Mutating an antibody Fv against a Thermoprotei nucleotidyl transferase domain protein

Our target is a polymerase nucleotidyl transferase domain-containing protein from Thermoprotei: MSWEYLKRKWEERKEILKNARQYVKLIKEICVKKIDPDCRVILFGSIARGNYRIDSDIDVLIITDKAKSVWDKANIEVIIERELNIGDPFEFHIVNKNEYENWYKKFIDIYEEF

Our starting Fv, with VH and VL each numbered sequentially, is: VH: QVQLQESGPGLVKPSETLSLTCTVSGFNYKTDSIHWVRQAPGKGLEWLGVIDGSGETSYNTPFTSRLTISVDTSKNQFSLKLSSVTAADTAVYYCARTELGGIEHWGQGTLVTVSS VL: EIVLTQSPDFQSVTPKEKVTITCRASQSNGLLLHWYQQKPDQSPKLLIKHANILQSGIPSRFSGSGSGTDFTLTINSLEAEDAATYYCQQNYNDLYTFGQGTKLEIK

The two are predicted to dock like this:
């Protein structure tokens, strides 16, 4: 793996982190258009708190009742990743409404809904 | 299948208001937005503004005082009004639909000439 | 407010040659830059989304690269039908900006 390749991927990562909200807006558009017109998309974690580092992830919560099984969640993530040609630094958390109410809603402190 | 058709007068007098209509078939008011883009003869593309299905607009900065974009949902029609025109507003005017991040579907364009 | 500056403004090119067009943004918007082709008397056509995603029906000789402020459109083996004007475009906070265009002619 060449140094030039790694440097380019590092530069891309930095630019994506700086523009995380523009990407999350596109993720919401994909969710509504291709997955579930009633999906909710929430940005949380260090990006939402405003204290991220260069090695941080972009934590994106996607709430949809189309996410019933582990296979449904994996497929939803693949759809989003392929449409935007993204992966690093995004971390997708794909849940149904019940999982959101029972787990994520209780532990998310600072967030931005799209 | 999405189709877009611009229509309006081809000639407008200086100081008057340019008024165009874009008729759109297959528009999804929940997900889609309509752009207006113009191109002066022999010149590049100039973005004017966008309207979404809820009627929310964004205008290019030089046009904020003269431009109004609106929608009539009962007719699937989008309108552009540009006030106080001059010869500099002579251009081909396009309406176009955004799908996912890019401006993917364009109308054929309509030429508007500003001349006395 | 993003300003997009393309280079060159004009290029006359022999078929089968590799062509490179650059777009420089005044500020970064990640990889969220798009490329369009406009042939004479035609509407623009989207070629590439998000710096490097080739659109359906676009020949594989077209490719895009770059991030941040420096982006490139490449045509690896120019065909006569590629004579057109090429534009880059970005959007930021629902404001959309086109570059000034690059006109390609075939010798």
């Amino acid at each position: 793996m060449s140094w030039e390749y790694l440097k380019r991927k590092w530069e891309e990562r930095k630019e994506i982190l700086k523009n995380a909200r523009q990407y999350v807006k596109l993720i919401k558009e994909i969710c509504v258009k291709k997955i579930d017109p009633d999906c909710r998309v929430i940005l949380f974690g260090s990006i939402a708190r405003g204290n991220y580092r260069i090695d941080s992830d972009i934590d994106v919560l996607i709430i949809t009742d189309k996410a019933k099984s582990v296979w449904d969640k994996a497929n939803i993530e693949v759809i989003i990743e392929r449409e935007l040609n993204i992966g690093d630094p995004f971390e997708f958390h794909i849940v149904n409404k019940n999982e959101y109410e029972n787990w994520y809603k209780k532990f998310i402190d600072i967030y931005e809904e799209f | 299948q999405v189709q877009l058709q611009e229509s309006g007068p081809g000639l407008v007098k200086p100081s008057e208001t340019l008024s165009l209509t874009c008729t759109v078939s297959g528009f999804n008011y929940k997900t889609d937005s309509i752009h207006w883009v113009r191109q002066a003869p022999g010149k590049g593309l100039e973005w004017l503004g966008v309207i979404d299905g809820s009627g929310e607009t964004s205008y290019n900065t030089p046009f904020t005082s003269r431009l109004t974009i609106s929608v009539d949902t009962s007719k699937n029609q989008f309108s552009l009004k540009l006030s106080s025109v001059t010869a500099a507003d002579t251009a081909v005017y396009y309406c176009a639909r955004t799908e996912l991040g890019g401006i993917e579907h364009w109308g054929q364009g309509t030429l508007v000439t500003v001349s006395s | 407010e993003i300003v997009l500056t393309q280079s060159p403004d004009f290029q006359s090119v022999t078929p089968k040659e590799k062509v490179t067009i650059t777009c420089r943004a005044s500020q970064s918007n990640g990889l969220l830059l798009h490329w369009y082709q406009q042939k004479p008397d035609q509407s623009p056509k989207l070629l590439i989304k998000h710096a490097n995603i080739l659109q359906s029906g676009i020949p594989s000789r077209f490719s895009g690269s770059g991030s941040g402020t420096d982006f490139t459109l490449t045509i690896n083996s120019l065909e006569a039908e590629d004579a057109a004007t090429y534009y880059c475009q970005q959007n930021y906070n629902d404001l959309y900006t086109f570059g000034q265009g690059t006109k390609l002619e075939i010798k």

Every structure and binding effect here is predicted by computation, and none is measured in a laboratory.

1. We begin with VH T31V, VH E56S and VL G30L. Binding-wise, this mutant is predicted to be improved, and it becomes the incumbent, the design we build on. In CDR-H1, VH T31 rests against target K33 alone, whereas valine spreads across the helical residues K28, E29, V32 and K33. Trading a hydroxyl for a methyl plausibly suits target V32 and the carbon stems of its charged neighbors. VH position 56, in CDR-H2, has no lasting contact before or after. Nor does the new VL L30 in CDR-L1, and nearby VL S28 loses its hydrogen bonds to target E15 and N19. The valine is the most visible explanation, but the three mutations arrive together, so we cannot assign the credit.

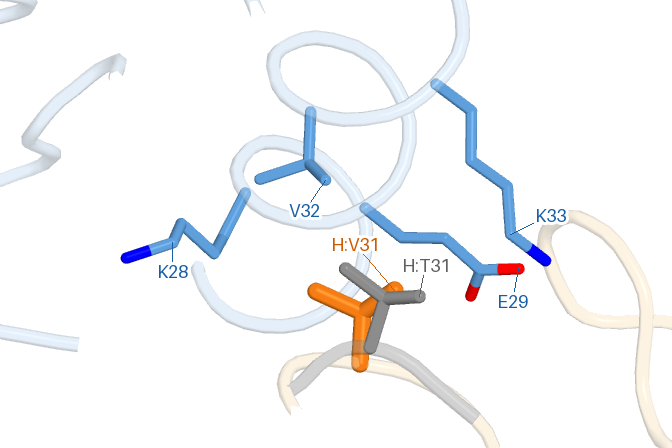
VH T31V beside target K28, E29, V32 and K33, with the old binder laid onto the new pose, the old side chain in gray, the new one in orange and target residues in blue. Each close-up shows one of several predicted models, with close polar atoms joined by dashes; the text counts only contacts that most of the models share.

2. Next come VH N28D, VL L32Y and VL Y92D. The predicted binding outcome, with the incumbent as the point of comparison, is a large loss, so none is kept. In the incumbent, VL L32 in CDR-L1 lies against target Q22 and Y23, VL Y92 in CDR-L3 covers target N19, and VH N28 only grazes target V32. The mutant cannot be placed reliably on the target, so we have no new contacts to read. Replacing a contacting ring with a small carboxylate may be costly, as may fitting tyrosine into leucine's space.

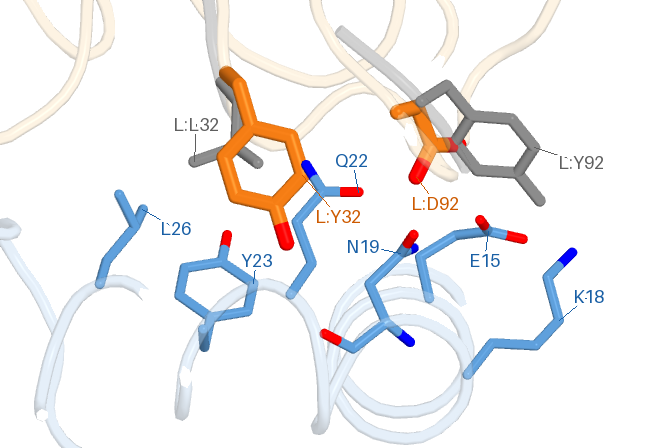
VL L32Y and VL Y92D, laid onto the incumbent's pose, near target N19, Q22, Y23 and L26.

3. VH G101A, VL S28R and VL Y92R yield a binder that is predicted to grip the target far less firmly than the incumbent, which stays. VH G101, in CDR-H3, brushes target L26 and E29, and VL S28 brushes target E15. No dependable pose emerges for the mutant. Even a methyl might crowd the glycine's site, and arginine removes the ring beside target N19, but we cannot separate these possibilities.

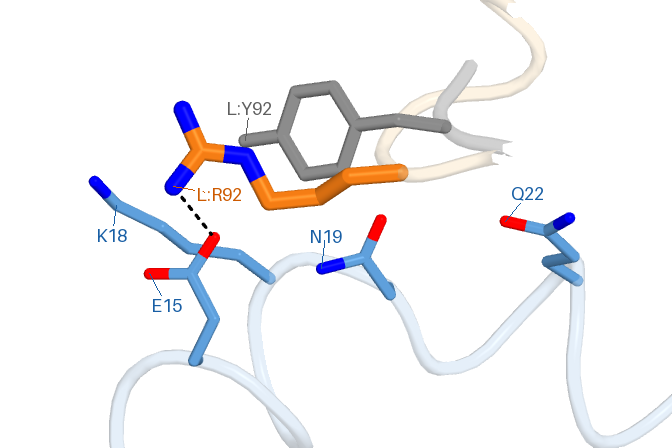
VL Y92R with target E15, K18, N19 and Q22.

4. Now take VH E99N, in CDR-H3. Its predicted effect: favorable for binding, and we carry it forward. The glutamate forms a salt bridge with target K33, but it also sits close to the negative charge of target E29. Asparagine keeps a hydrogen bond to K33 without that repulsion, which probably explains the gain. Elsewhere, the framework residue VL K49 picks up a salt bridge with target E83, while VH V31 slips away from target K33. So a salt bridge can be worth giving up when a like charge lies next door.

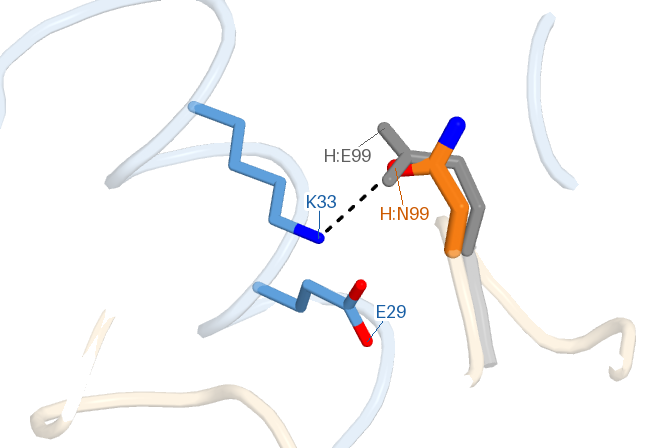
VH E99N with target E29 and K33.

5. Binding-wise, the VL Y96W mutant is predicted to be severely impaired, and the incumbent stands. This CDR-L3 tyrosine has no stable contact with the target, and the mutant has no trustworthy pose, so contacts do not explain the result. The position commonly lies where VL meets VH, and the larger ring might disturb how the loops are supported.

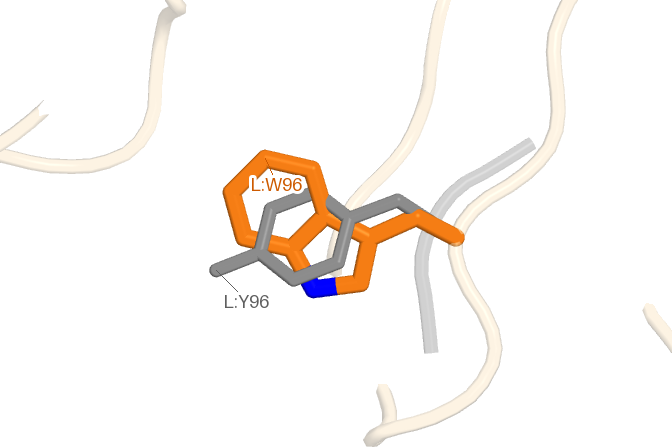
VL Y96W laid onto the incumbent's pose, with no target residue near enough to draw.

6. Here we combine VH V31T, VL S28G and VL L32V. Set against the incumbent, the computed binding outcome is a heavy loss, and all three are dropped. With no reliable model of the complex, we reason from what is removed. Threonine returns a hydroxyl to the spot where VH V31 meets target K28, E29 and V32. Valine at VL position 32 may be too short to reach target Q22 and Y23, and glycine may loosen CDR-L1.

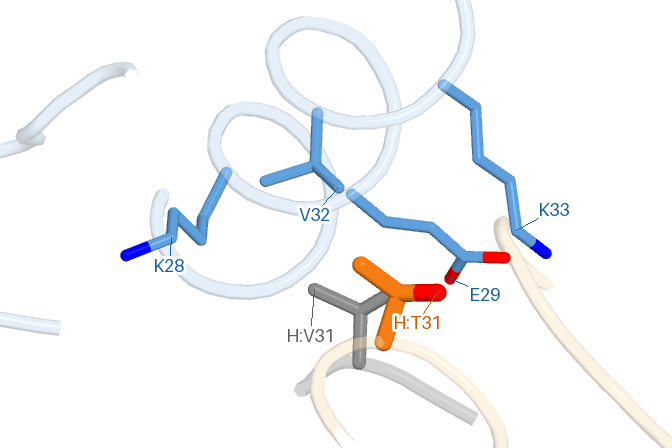
VH V31T laid onto the incumbent's pose, beside target K28, E29, V32 and K33.

7. VL L32F, VL Y92F and VL N93Q give a binder that is expected to hold the target more firmly than the incumbent, and it takes over. VL F32 keeps leucine's contacts with target Q22 and Y23 and extends to L26, as a broad nonpolar ring can. VL F92 still lies against target N19, so that contact needs no hydroxyl. In the same CDR-L3 loop, VL N93 only skims target Q22, whereas the longer glutamine hydrogen-bonds to N19 and adds a backbone hydrogen bond with Q22. VL L30 also settles against target Y23, and VL I53 replaces VL H50 against target L84. Both packing and hydrogen bonding may contribute.

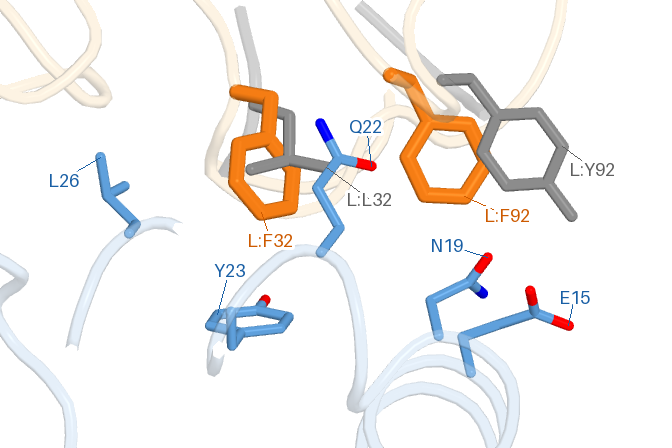
VL L32F and VL Y92F with target E15, N19, Q22, Y23 and L26.

8. We turn to VH Y29R, in CDR-H1. Its modelled effect: roughly neutral for binding, so we keep the tyrosine. Neither side chain engages the target consistently, which is probably why so large a chemical change matters so little.

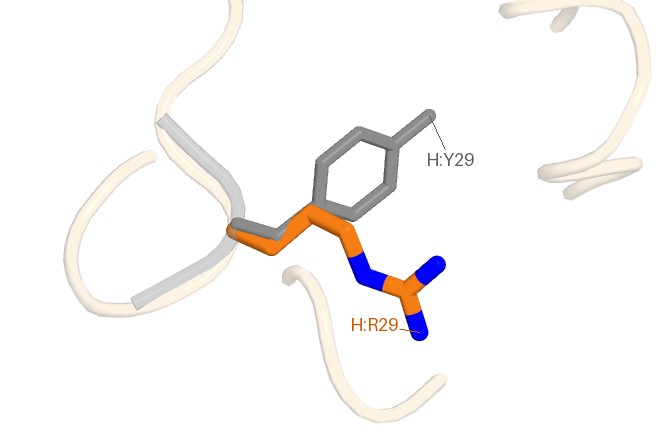
VH Y29R, with no target residue within drawing range.

9. In binding terms, the VL F32M mutant is predicted to be greatly impaired, and phenylalanine stays. The ring lies across target Q22, Y23 and L26, while the methionine mutant finds no convincing placement. Leucine serves here in earlier incumbents, so aromaticity cannot be the whole story. This helical surface may need a compact, well-defined shape that the flexible, unbranched methionine does not supply.

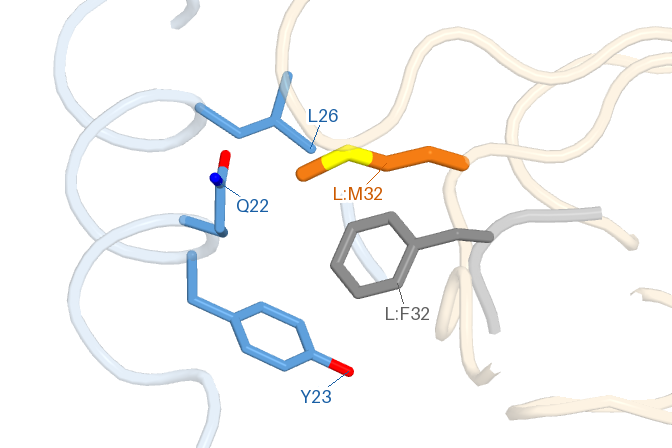
VL F32M with target Q22, Y23 and L26.

10. For VH L100K, the predicted binding outcome relative to the incumbent is a steep loss, so leucine remains. This CDR-H3 residue nestles among target E29, I30, K33 and E83 and makes a backbone hydrogen bond with E29. The glutamates might seem to invite a lysine, yet the mutant has no credible pose. The likely reading is that leucine uses I30 and the carbon portions of the charged side chains, a setting where burying a charge is expensive.

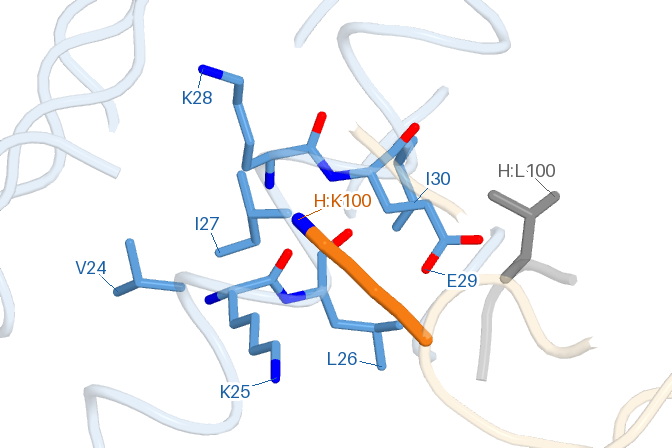
VH L100K laid onto the incumbent's pose, along the target stretch from V24 to I30.

11. VL L31R yields a binder that, compared to the incumbent, is predicted to grip the target more firmly, and we adopt it. In the incumbent, this CDR-L1 leucine makes only glancing contact with target Y23, L84 and N85. Arginine instead forms a salt bridge with target E12, on a helix. As the only mutation, it earns the credit, probably because an underused hydrophobic side chain gives way to a long, positive one with an acidic partner in reach.

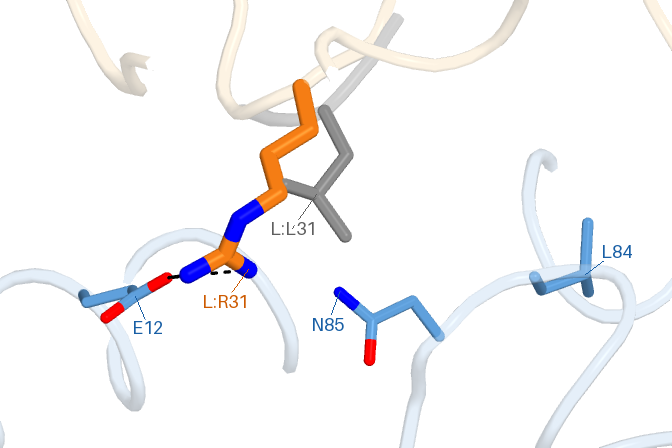
VL L31R with target E12, L84 and N85.

12. Consider VH N99Y, VL Q93N and VL L95P. Their predicted effect: unfavorable for binding, so the incumbent holds. Where VH N99 hydrogen-bonds to target K33, tyrosine lies against target E29, K33, K34 and E83 and hydrogen-bonds to E83. VH L100 trades target K33 for L26 and L84, but VL K49 loses its salt bridge and VL L30 leaves target I16. Shortening VL Q93 forfeits the hydrogen bonds with target N19 and Q22. VL position 95 has no persistent contact either way, although proline could reshape CDR-L3. The losses apparently outweigh the added packing.

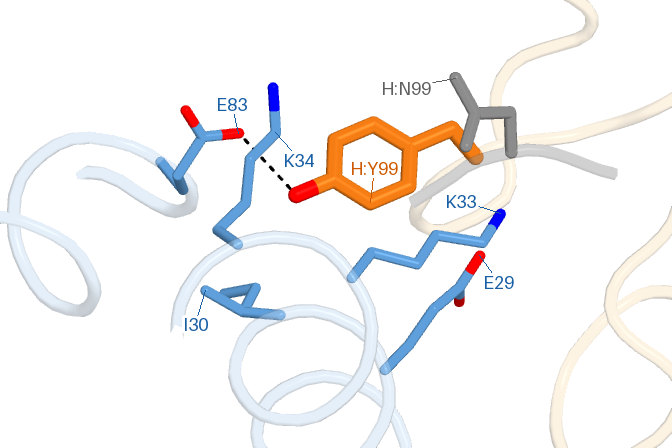
VH N99Y with target E29, I30, K33, K34 and E83.

13. Binding-wise, the mutant carrying VH V31T, VH L100R and VH G101Y is predicted to be badly impaired, and we set it aside. Its position on the target is uncertain. Threonine may weaken the contact with target E29, V32 and K33, arginine brings a charge to leucine's site by target I30, and tyrosine adds bulk where glycine passes target L26 and E29. The result agrees with VH L100K, though it isolates no single cause.

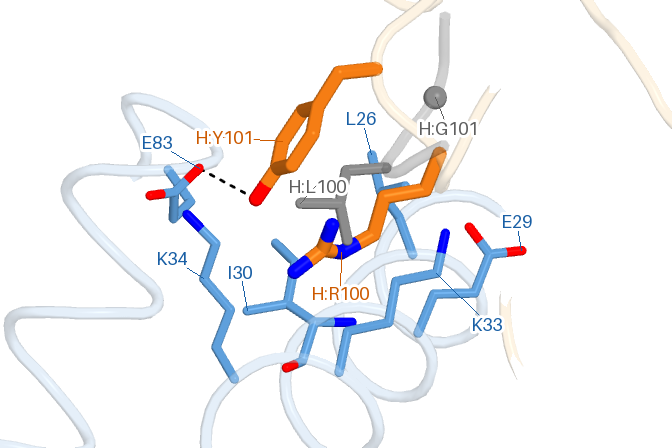
VH L100R and VH G101Y with target L26, E29, I30, K33, K34 and E83.

14. Now we have VH N99Y alone. The predicted binding outcome against the incumbent is a wash, and asparagine stays. Tyrosine again replaces the hydrogen bond to target K33 with packing across E29, K33, K34 and E83. Again VL K49 loses target E83 and VL L30 loses target I16, so gains and losses seem to cancel. This suggests that the decline in mutant 12 involves VL Q93N, VL L95P or both.

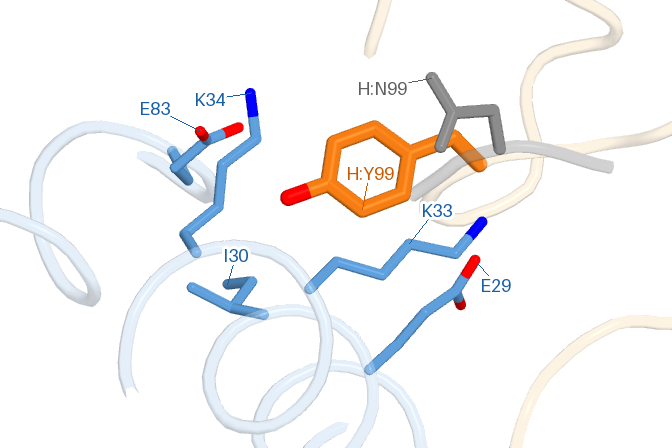
VH N99Y as a single mutation, beside target E29, I30, K33, K34 and E83.

15. VH V31H, VH L100K and VL F92N produce a binder expected to hold the target far less firmly than the incumbent, which we retain. There is no reliable pose to inspect. Histidine puts a larger, polar ring where valine meets target E29, V32 and K33, and asparagine removes the ring against target N19. VH L100K is already very damaging alone, so we learn little about the other two mutations.

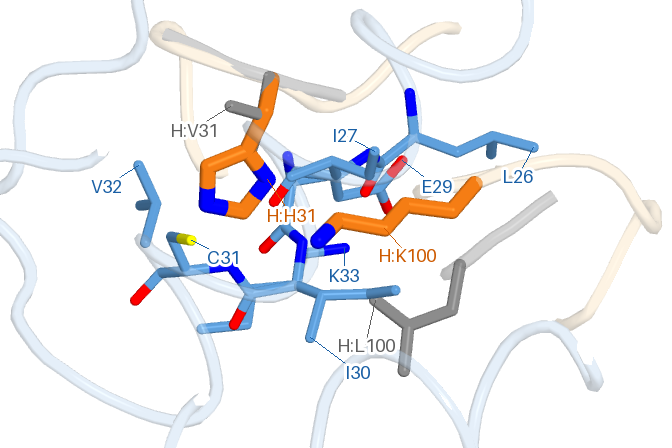
VH L100K and VH V31H laid onto the incumbent's pose, near target L26, E29, I30, V32 and K33.

The best design overall is mutant 11, which is predicted to bind far better than the start. It carries VH T31V, E56S and E99N, together with VL G30L, L31R, L32F, Y92F and N93Q.

Its sequence is: VH: QVQLQESGPGLVKPSETLSLTCTVSGFNYKVDSIHWVRQAPGKGLEWLGVIDGSGSTSYNTPFTSRLTISVDTSKNQFSLKLSSVTAADTAVYYCARTNLGGIEHWGQGTLVTVSS VL: EIVLTQSPDFQSVTPKEKVTITCRASQSNLRFLHWYQQKPDQSPKLLIKHANILQSGIPSRFSGSGSGTDFTLTINSLEAEDAATYYCQQNFQDLYTFGQGTKLEIK

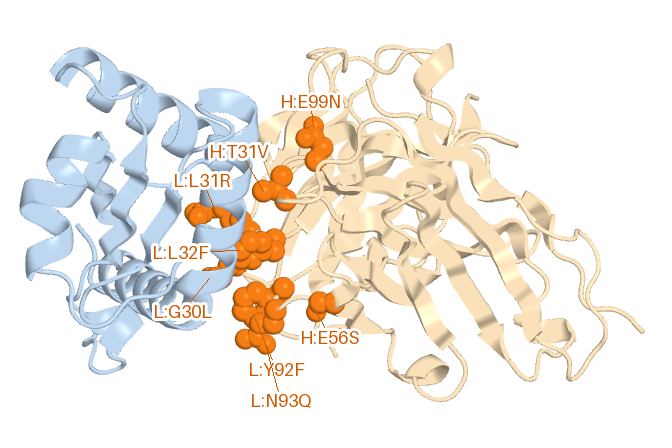
The whole final complex, with the target in pale blue, the binder in pale orange and the side chains that differ from the start as orange spheres.

So what does this target want? On this largely helical surface, the predictions favor well-fitted nonpolar side chains: VH L100 against target I30 and its charged neighbors, VH V31 against target V32, VL F32 against target Q22 and Y23, and an aromatic ring at VL position 92 against target N19. VL L30 and VL I53 extend that packing toward target I16 and L84, respectively.

Around these, the predictions favor matched polar partners. VH position 99 does best uncharged, since target E29 and K33 present opposite charges side by side. VL Q93 hydrogen-bonds with target N19 and Q22, while VL R31, K49 and D94 pair with target E12, E83 and K25, respectively.

The predictions argue against a positive charge at VH position 100, methionine at VL position 32 and tryptophan at VL position 96. With less certainty, because those mutations come only in combinations, they also discourage enlarging VH G101, making VH V31 polar, removing the ring at VL position 92 and shortening VL Q93.